User: The target is Nuclear receptor 2C2-associated protein.

Target sequence: MASPVDLSGSLKNKVSRIRVSSVLNKDVKQFGKQHLLDGDEETCWNSDQGSNQWVILDFSEDVQVSEIWIQFQGGFVGKVCSLEKQDSSLNTFVNVYTFYPSDSGQTQIFKLPEPVKMSTLKITFEQSTDLFGRITVYNLDIIGRSS

Starting binder: SSNKNLTPEERELVRLYKLQLKRLPKLKPAILKAMKARGNSEEEMAAFKKYWLETYPRVKRQLKDVQ

Computed backbone of the complex, before any changes:
Amino acid sequence: MASPVDLSGSLKNKVSRIRVSSVLNKDVKQFGKQHLLDGDEETCWNSDQGSNQWVILDFSEDVQVSEIWIQFQGGFVGKVCSLEKQDSSLNTFVNVYTFYPSDSGQTQIFKLPEPVKMSTLKITFEQSTDLFGRITVYNLDIIGRSS
Amino acid sequence: SSNKNLTPEERELVRLYKLQLKRLPKLKPAILKAMKARGNSEEEMAAFKKYWLETYPRVKRQLKDVQ
Repeated sequence: MASPVDLSGSLKNKVSRIRVSSVLNKDVKQFGKQHLLDGDEETCWNSDQGSNQWVILDFSEDVQVSEIWIQFQGGFVGKVCSLEKQDSSLNTFVNVYTFYPSDSGQTQIFKLPEPVKMSTLKITFEQSTDLFGRITVYNLDIIGRSS
Repeated sequence: SSNKNLTPEERELVRLYKLQLKRLPKLKPAILKAMKARGNSEEEMAAFKKYWLETYPRVKRQLKDVQ
């Protein structure tokens, strides 16, 4: 249960590193990972072709994650997504949540059943609405609190 | 629907969908270029083009549904 004063909010400023599975045409400037968290609605990360595209966010400290906010381009949406964690004591990723975005360009909000502690977060887009597995994300935000 | 009846949230969504519709035509040639570079077949290229013909109108309908 959250404290009497809920300090949950965006964890974007706690992200120390972003990694992605691929970038369309290897065009990092136009389609690169930096566009996931920059807050610019005109820029996006575009994956290359292939199933199981992914994003990994490293946090500068352990955090408690409560919500995933994600905005896709309609037509290039992750239909089946897995959320995995790695905390500072673990060397492997462990699945903690699976979610199913709709084929929509609106920001979609996925609330975890309970907050999850982690130092590294991985989202795998197991299936795309695009038959060739491409994913387009305009914005990704992680809602939670510092642990 | 009319702009006079839209909430602030709905006005922002309209702006967002219009922006997405502006960017979608730029995304298509980038994808086709990547598919050619990978050696995707003409059949695979045609399948993507067909999907595109369904995708752009679907986003357009989403905008219309907000308005």

Reply: All structures and binding effects here are predictions from modelled interfaces, not measurements.

User: What happens on changing the binder's isoleucine 31 to alanine?

Reply: Predicted affinity decreases sharply. In the first helix, Ile31 nestles against target Leu24, Phe76 and Arg134, whereas alanine reaches only Arg134. This largely hydrophobic patch probably needs more than a methyl group to cover it.

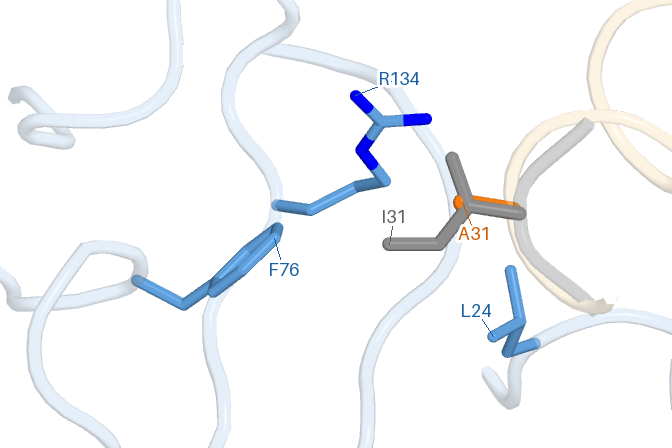
Isoleucine 31 to alanine, with the old side chain gray, the new one orange, and target Leu24, Phe76 and Arg134 blue. These views use one predicted model apiece and draw its polar contacts as dashes; the text follows the consensus of the predictions, so the two can differ.

User: And arginine 38 to valine?

Reply: It underperforms badly in silico. Arg38, late in the first helix, rests against target Gln49, which the shorter valine hardly reaches. Binder Gln20 also loses its hydrogen bond to the backbone of target Gly105.

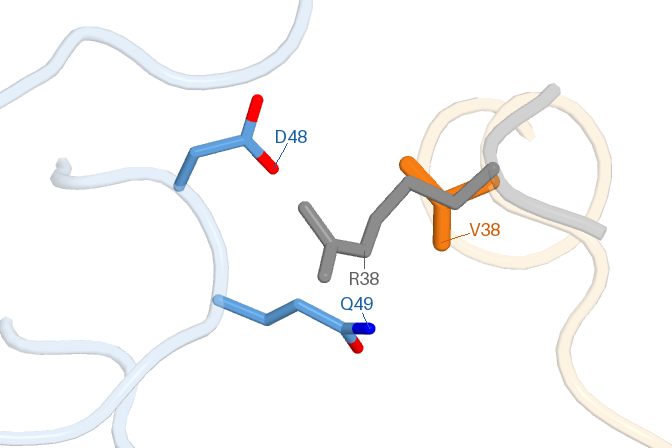
Arginine 38 to valine, beside target Asp48 and Gln49.

User: What about threonine 55 to histidine, in the second helix?

Reply: Predicted affinity decreases. Threonine only grazes target Gly74 and Gly75, while histidine presses on both and hydrogen-bonds to the Gly74 backbone. However, binder Leu19, Gln20 and Ala30 lose contacts, so accommodating the ring may shift the first helix.

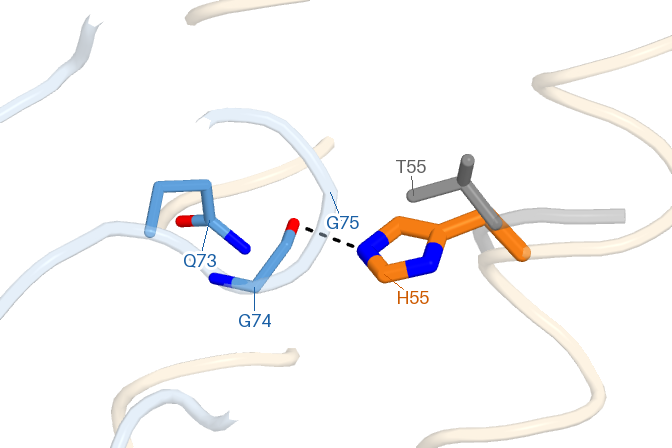
Threonine 55 to histidine, with target Gln73, Gly74 and Gly75.

User: How does arginine 38 to glutamine fare?

Reply: Predicted affinity holds steady, and the starting design remains the running best. Glutamine stays against target Gln49 and hydrogen-bonds to it and Asp48, suggesting that reach matters more here than positive charge.

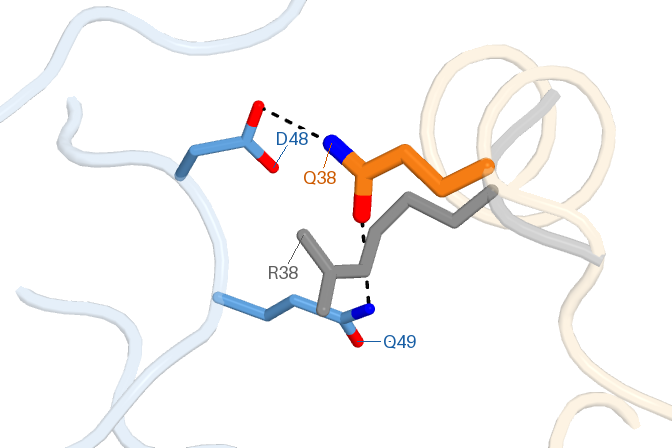
Arginine 38 to glutamine, beside target Asp48 and Gln49.

User: And threonine 55 to valine?

Reply: This outperforms in silico and becomes the running best. Replacing threonine's hydroxyl with a methyl turns a glancing contact with target Gly75 into real packing. Glycine leaves the backbone exposed, and a compact nonpolar group seems to fit that surface better than threonine or histidine.

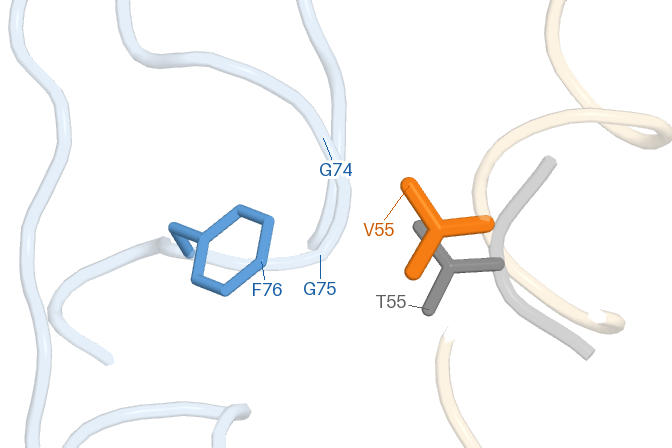
Threonine 55 to valine, with target Gly74, Gly75 and Phe76.

User: With Val55 in place, what does serine 1 to glutamine do?

Reply: Predicted affinity is essentially unchanged, so serine stays. Neither residue makes lasting contact with the target from this terminal loop.

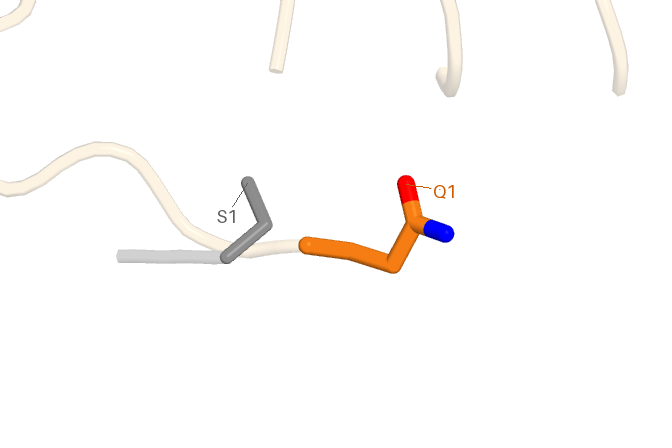
Serine 1 to glutamine, with no target residue close enough to draw.

User: What about tyrosine 51 to histidine?

Reply: It ties in silico and is not kept. Both rings, on the second helix, hydrogen-bond to the target's Gly75 backbone and lie against Gly75 and Asp130. Histidine gives up a hydrogen bond to target Thr129 but gains contact with Phe76, plausibly an even trade.

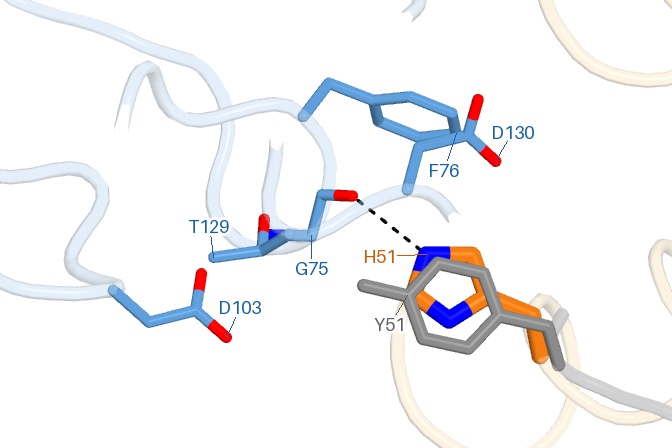
Tyrosine 51 to histidine, among target Gly75, Phe76, Thr129 and Asp130.

User: What if a trial combines glutamate 12 to asparagine, arginine 23 to aspartate, asparagine 40 to histidine and glutamate 44 to tryptophan?

Reply: The variant underperforms severely in silico and cannot be placed reliably on the target. Binder Arg23 had touched target Tyr138 and hydrogen-bonded to the Glu42 backbone. Aspartate might be repelled by that acidic loop, but no substitution can be singled out.

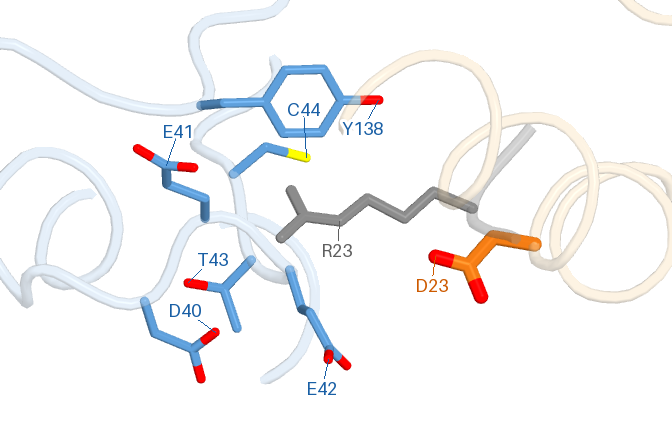
Arginine 23 to aspartate, overlaid on the earlier design's pose near target Asp40, Glu41, Glu42 and Tyr138.

User: And lysine 22 to serine, leucine 27 to alanine, alanine 34 to serine and phenylalanine 48 to histidine?

Reply: Predicted affinity decreases steeply. The binder loses Lys22's salt bridge to target Glu42, Leu27's packing against target Phe31 and Phe76, and Phe48's contact with that same Phe76. Ser34 and His48 form hydrogen bonds to target Asp48 and Arg134 respectively, which apparently cannot make up for those losses.

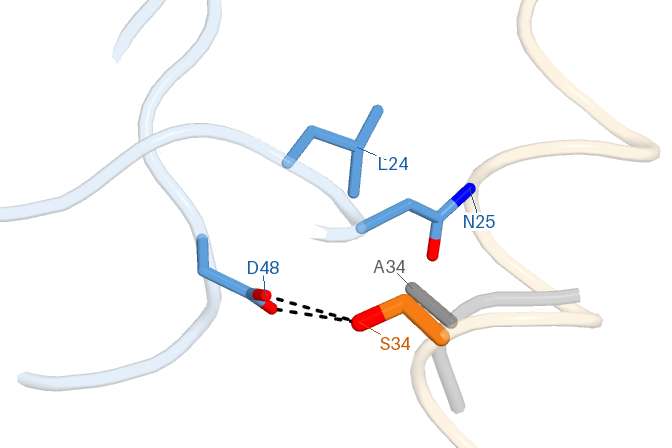
Alanine 34 to serine, near target Leu24, Asn25 and Asp48.

User: How about lysine 33 to alanine, arginine 38 to threonine, glutamate 44 to lysine and arginine 58 to glutamate?

Reply: This underperforms heavily in silico, with no dependable bound arrangement. Previously, binder Arg38 met target Gln49, binder Glu44 met target Phe132, and binder Arg58 formed a salt bridge with target Asp103. Reversing the charge at 58 and shortening residue 38 are plausible causes, though neither is isolated.

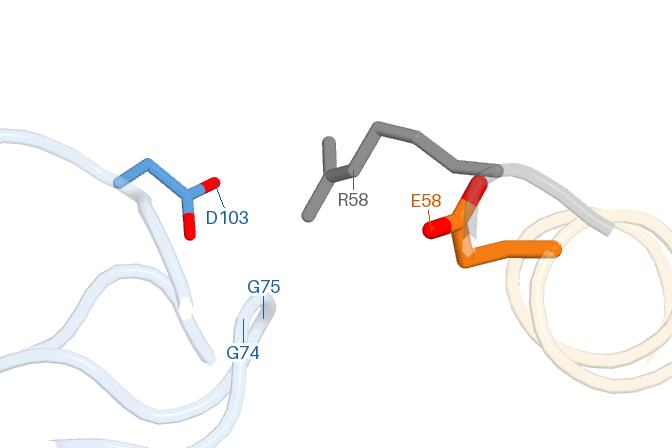
Arginine 58 to glutamate, with target Gly74, Gly75 and Asp103.

User: What comes of leucine 21 to lysine, tyrosine 51 to histidine, proline 57 to asparagine and aspartate 65 to glutamate?

Reply: Predicted affinity increases, and all four enter the running best. His51 again trades target Thr129 for Phe76, which made little difference alone. The other three have no steady hold on the target, so direct contacts do not explain the gain. Removing a proline from the second helix may contribute.

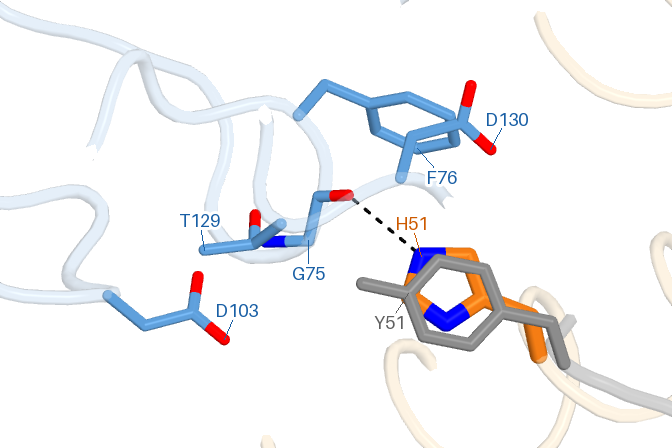
Tyrosine 51 to histidine, near target Gly75, Phe76, Thr129 and Asp130.

User: And arginine 38 to tyrosine?

Reply: The two designs are about level in silico, so arginine stays. Tyrosine forfeits the salt bridge that Arg38 now makes with target Asp48 but still leans on Gln49, again pointing to reach over charge.

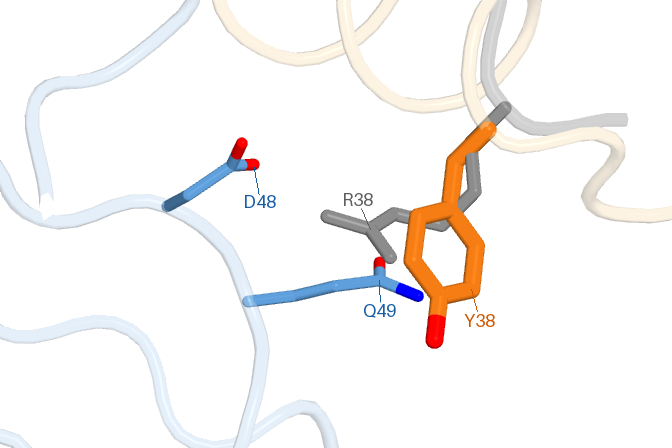
Arginine 38 to tyrosine, beside target Asp48 and Gln49.

User: What does proline 25 to isoleucine do?

Reply: It outperforms in silico and is carried forward. Neither residue engages the target, but contacts shift along the first helix: binder Gln20, Leu27 and Ala34 gain packing against target Gly105, Gln73 and Leu24 respectively, while binder Leu13, Leu16 and Leu19 lose some. Proline interrupts helical hydrogen bonding, so replacing it may reseat the helix.

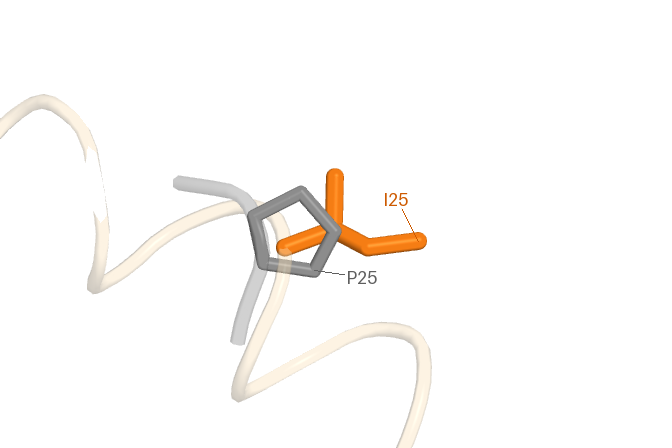
Proline 25 to isoleucine, with no target residue near enough to show.

User: What about arginine 23 to glutamate, lysine 26 to glutamine, alanine 34 to serine and histidine 51 to isoleucine?

Reply: There is a large decrease in predicted affinity. Ile51 loses histidine's hold on target Gly75 and Phe76. Glu23 hydrogen-bonds to target Asn46 instead of the Glu41 backbone, bringing negative charge toward an acidic region. Ser34 exchanges packing against target Leu24 and Asn25 for a hydrogen bond to Asp48, while binder residue 26 stays peripheral. The cost may be shared.

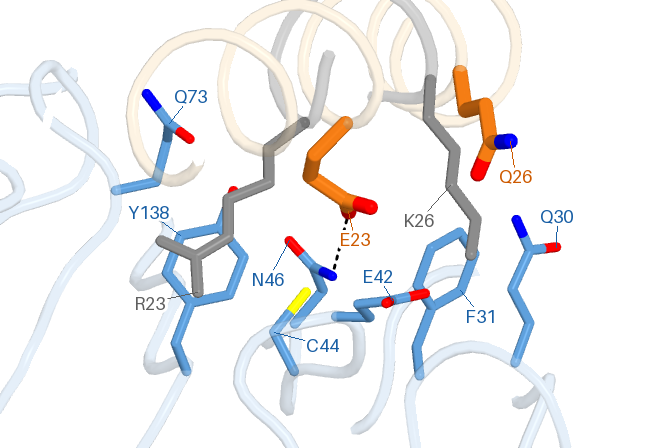
Arginine 23 to glutamate and lysine 26 to glutamine, with target Gln30, Glu42, Cys44, Asn46 and Tyr138.

User: And methionine 35 to leucine, asparagine 40 to leucine, valine 55 to threonine and arginine 58 to tyrosine?

Reply: The combination underperforms by a wide margin in silico. Both leucines touch target Phe132, but the binder loses Asn40's hydrogen bond to target Gln49, Val55's packing against target Gly75 and Arg58's salt bridge to target Asp103. Undoing the earlier valine substitution probably accounts for part of the drop.

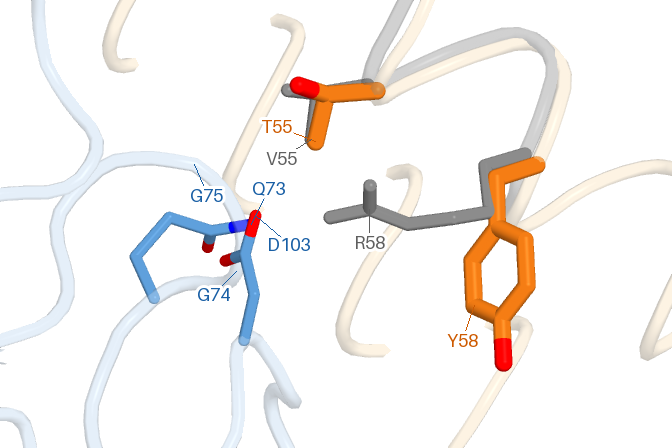
Valine 55 to threonine and arginine 58 to tyrosine, near target Gly74, Gly75 and Asp103.

User: How does methionine 35 to serine fare?

Reply: Predicted affinity barely moves, and methionine is retained. Serine loses the contact with target Phe132 and only brushes Arg134, so Met35's packing appears dispensable.

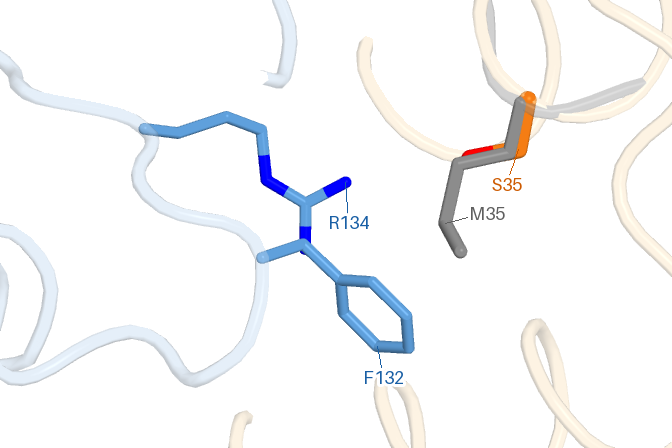
Methionine 35 to serine, with target Phe132 and Arg134.

User: What of arginine 23 to tyrosine, leucine 27 to isoleucine, alanine 34 to arginine and arginine 58 to lysine?

Reply: It roughly matches the running best in silico and is not adopted. Tyr23 loses the hydrogen bond to target Glu41 but spreads across Phe31, Cys44, Thr136 and Tyr138, and binder Arg34 forms a salt bridge with target Asp48. Ile27 keeps target Phe31 but not Gln73, and binder Lys58 swaps the salt bridge to target Asp103 for a backbone hydrogen bond. Gains and losses may cancel.

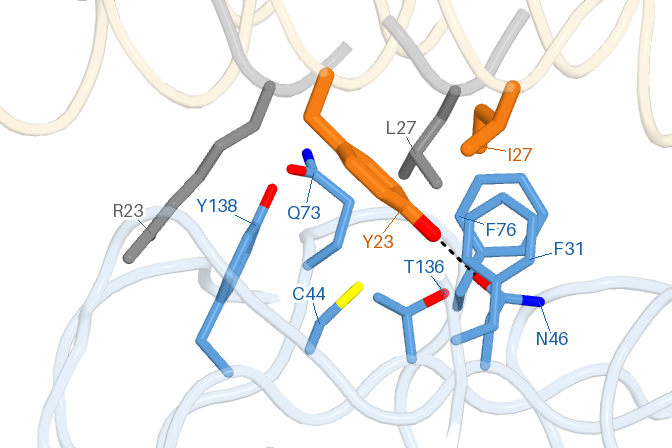
Arginine 23 to tyrosine and leucine 27 to isoleucine, among target Phe31, Cys44, Gln73, Thr136 and Tyr138.

User: And leucine 24 to isoleucine, isoleucine 31 to phenylalanine, arginine 38 to glutamate and glutamate 44 to tyrosine?

Reply: Predicted affinity decreases, so none is kept. Binder positions 24, 31 and 44 retain their partners, with the new phenylalanine also reaching target Asn46. Glu38 hydrogen-bonds to target Gln49 but puts a negative charge beside Asp48, where there was a salt bridge. Repulsion is a reasonable suspect, although binder Asn40 and Val55 also lose contacts.

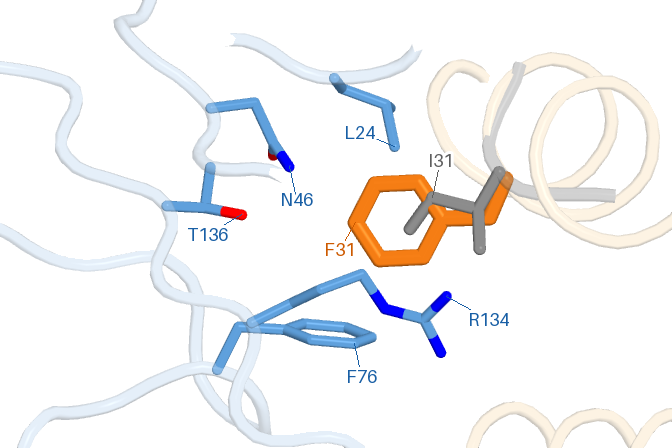
Isoleucine 31 to phenylalanine, with target Leu24, Asn46, Phe76 and Arg134.

User: Which design is best overall?

Reply: The best in silico is: SSNKNLTPEERELVRLYKLQKKRLIKLKPAILKAMKARGNSEEEMAAFKKHWLEVYNRVKRQLKEVQ

Its predicted affinity is far above the starting design's, and its interface is modelled with confidence. It carries leucine 21 to lysine, proline 25 to isoleucine, tyrosine 51 to histidine, threonine 55 to valine, proline 57 to asparagine and aspartate 65 to glutamate.

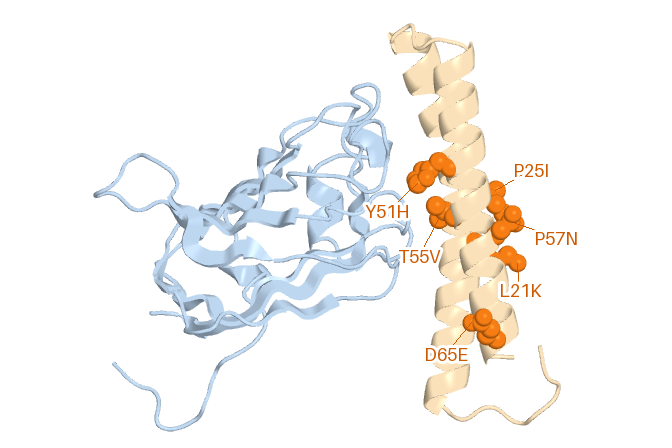
The final complex, with the target pale blue, the binder pale orange and side chains that differ from the start as orange spheres.

User: What does this target want from a binder?

Reply: The predictions favor a substantial hydrophobic side chain at binder position 31, against target Leu24 and Phe76, and a compact nonpolar one at 55, against target Gly74 and Gly75. At 38, they favor enough length to reach target Gln49, as arginine, glutamine and tyrosine provide. At 51, either tyrosine or histidine can hydrogen-bond to the target's Gly75 backbone.

Combined substitutions suggest, less firmly, keeping hydrophobic residues at binder positions 27 and 48, a positive charge at 58, and arginine or tyrosine at 23. The predictions disfavor alanine at 31, valine at 38, histidine at 55, a helix-interrupting proline at 25 and, probably, acidic residues at 23, 38 and 58, which face the target's own negative charges.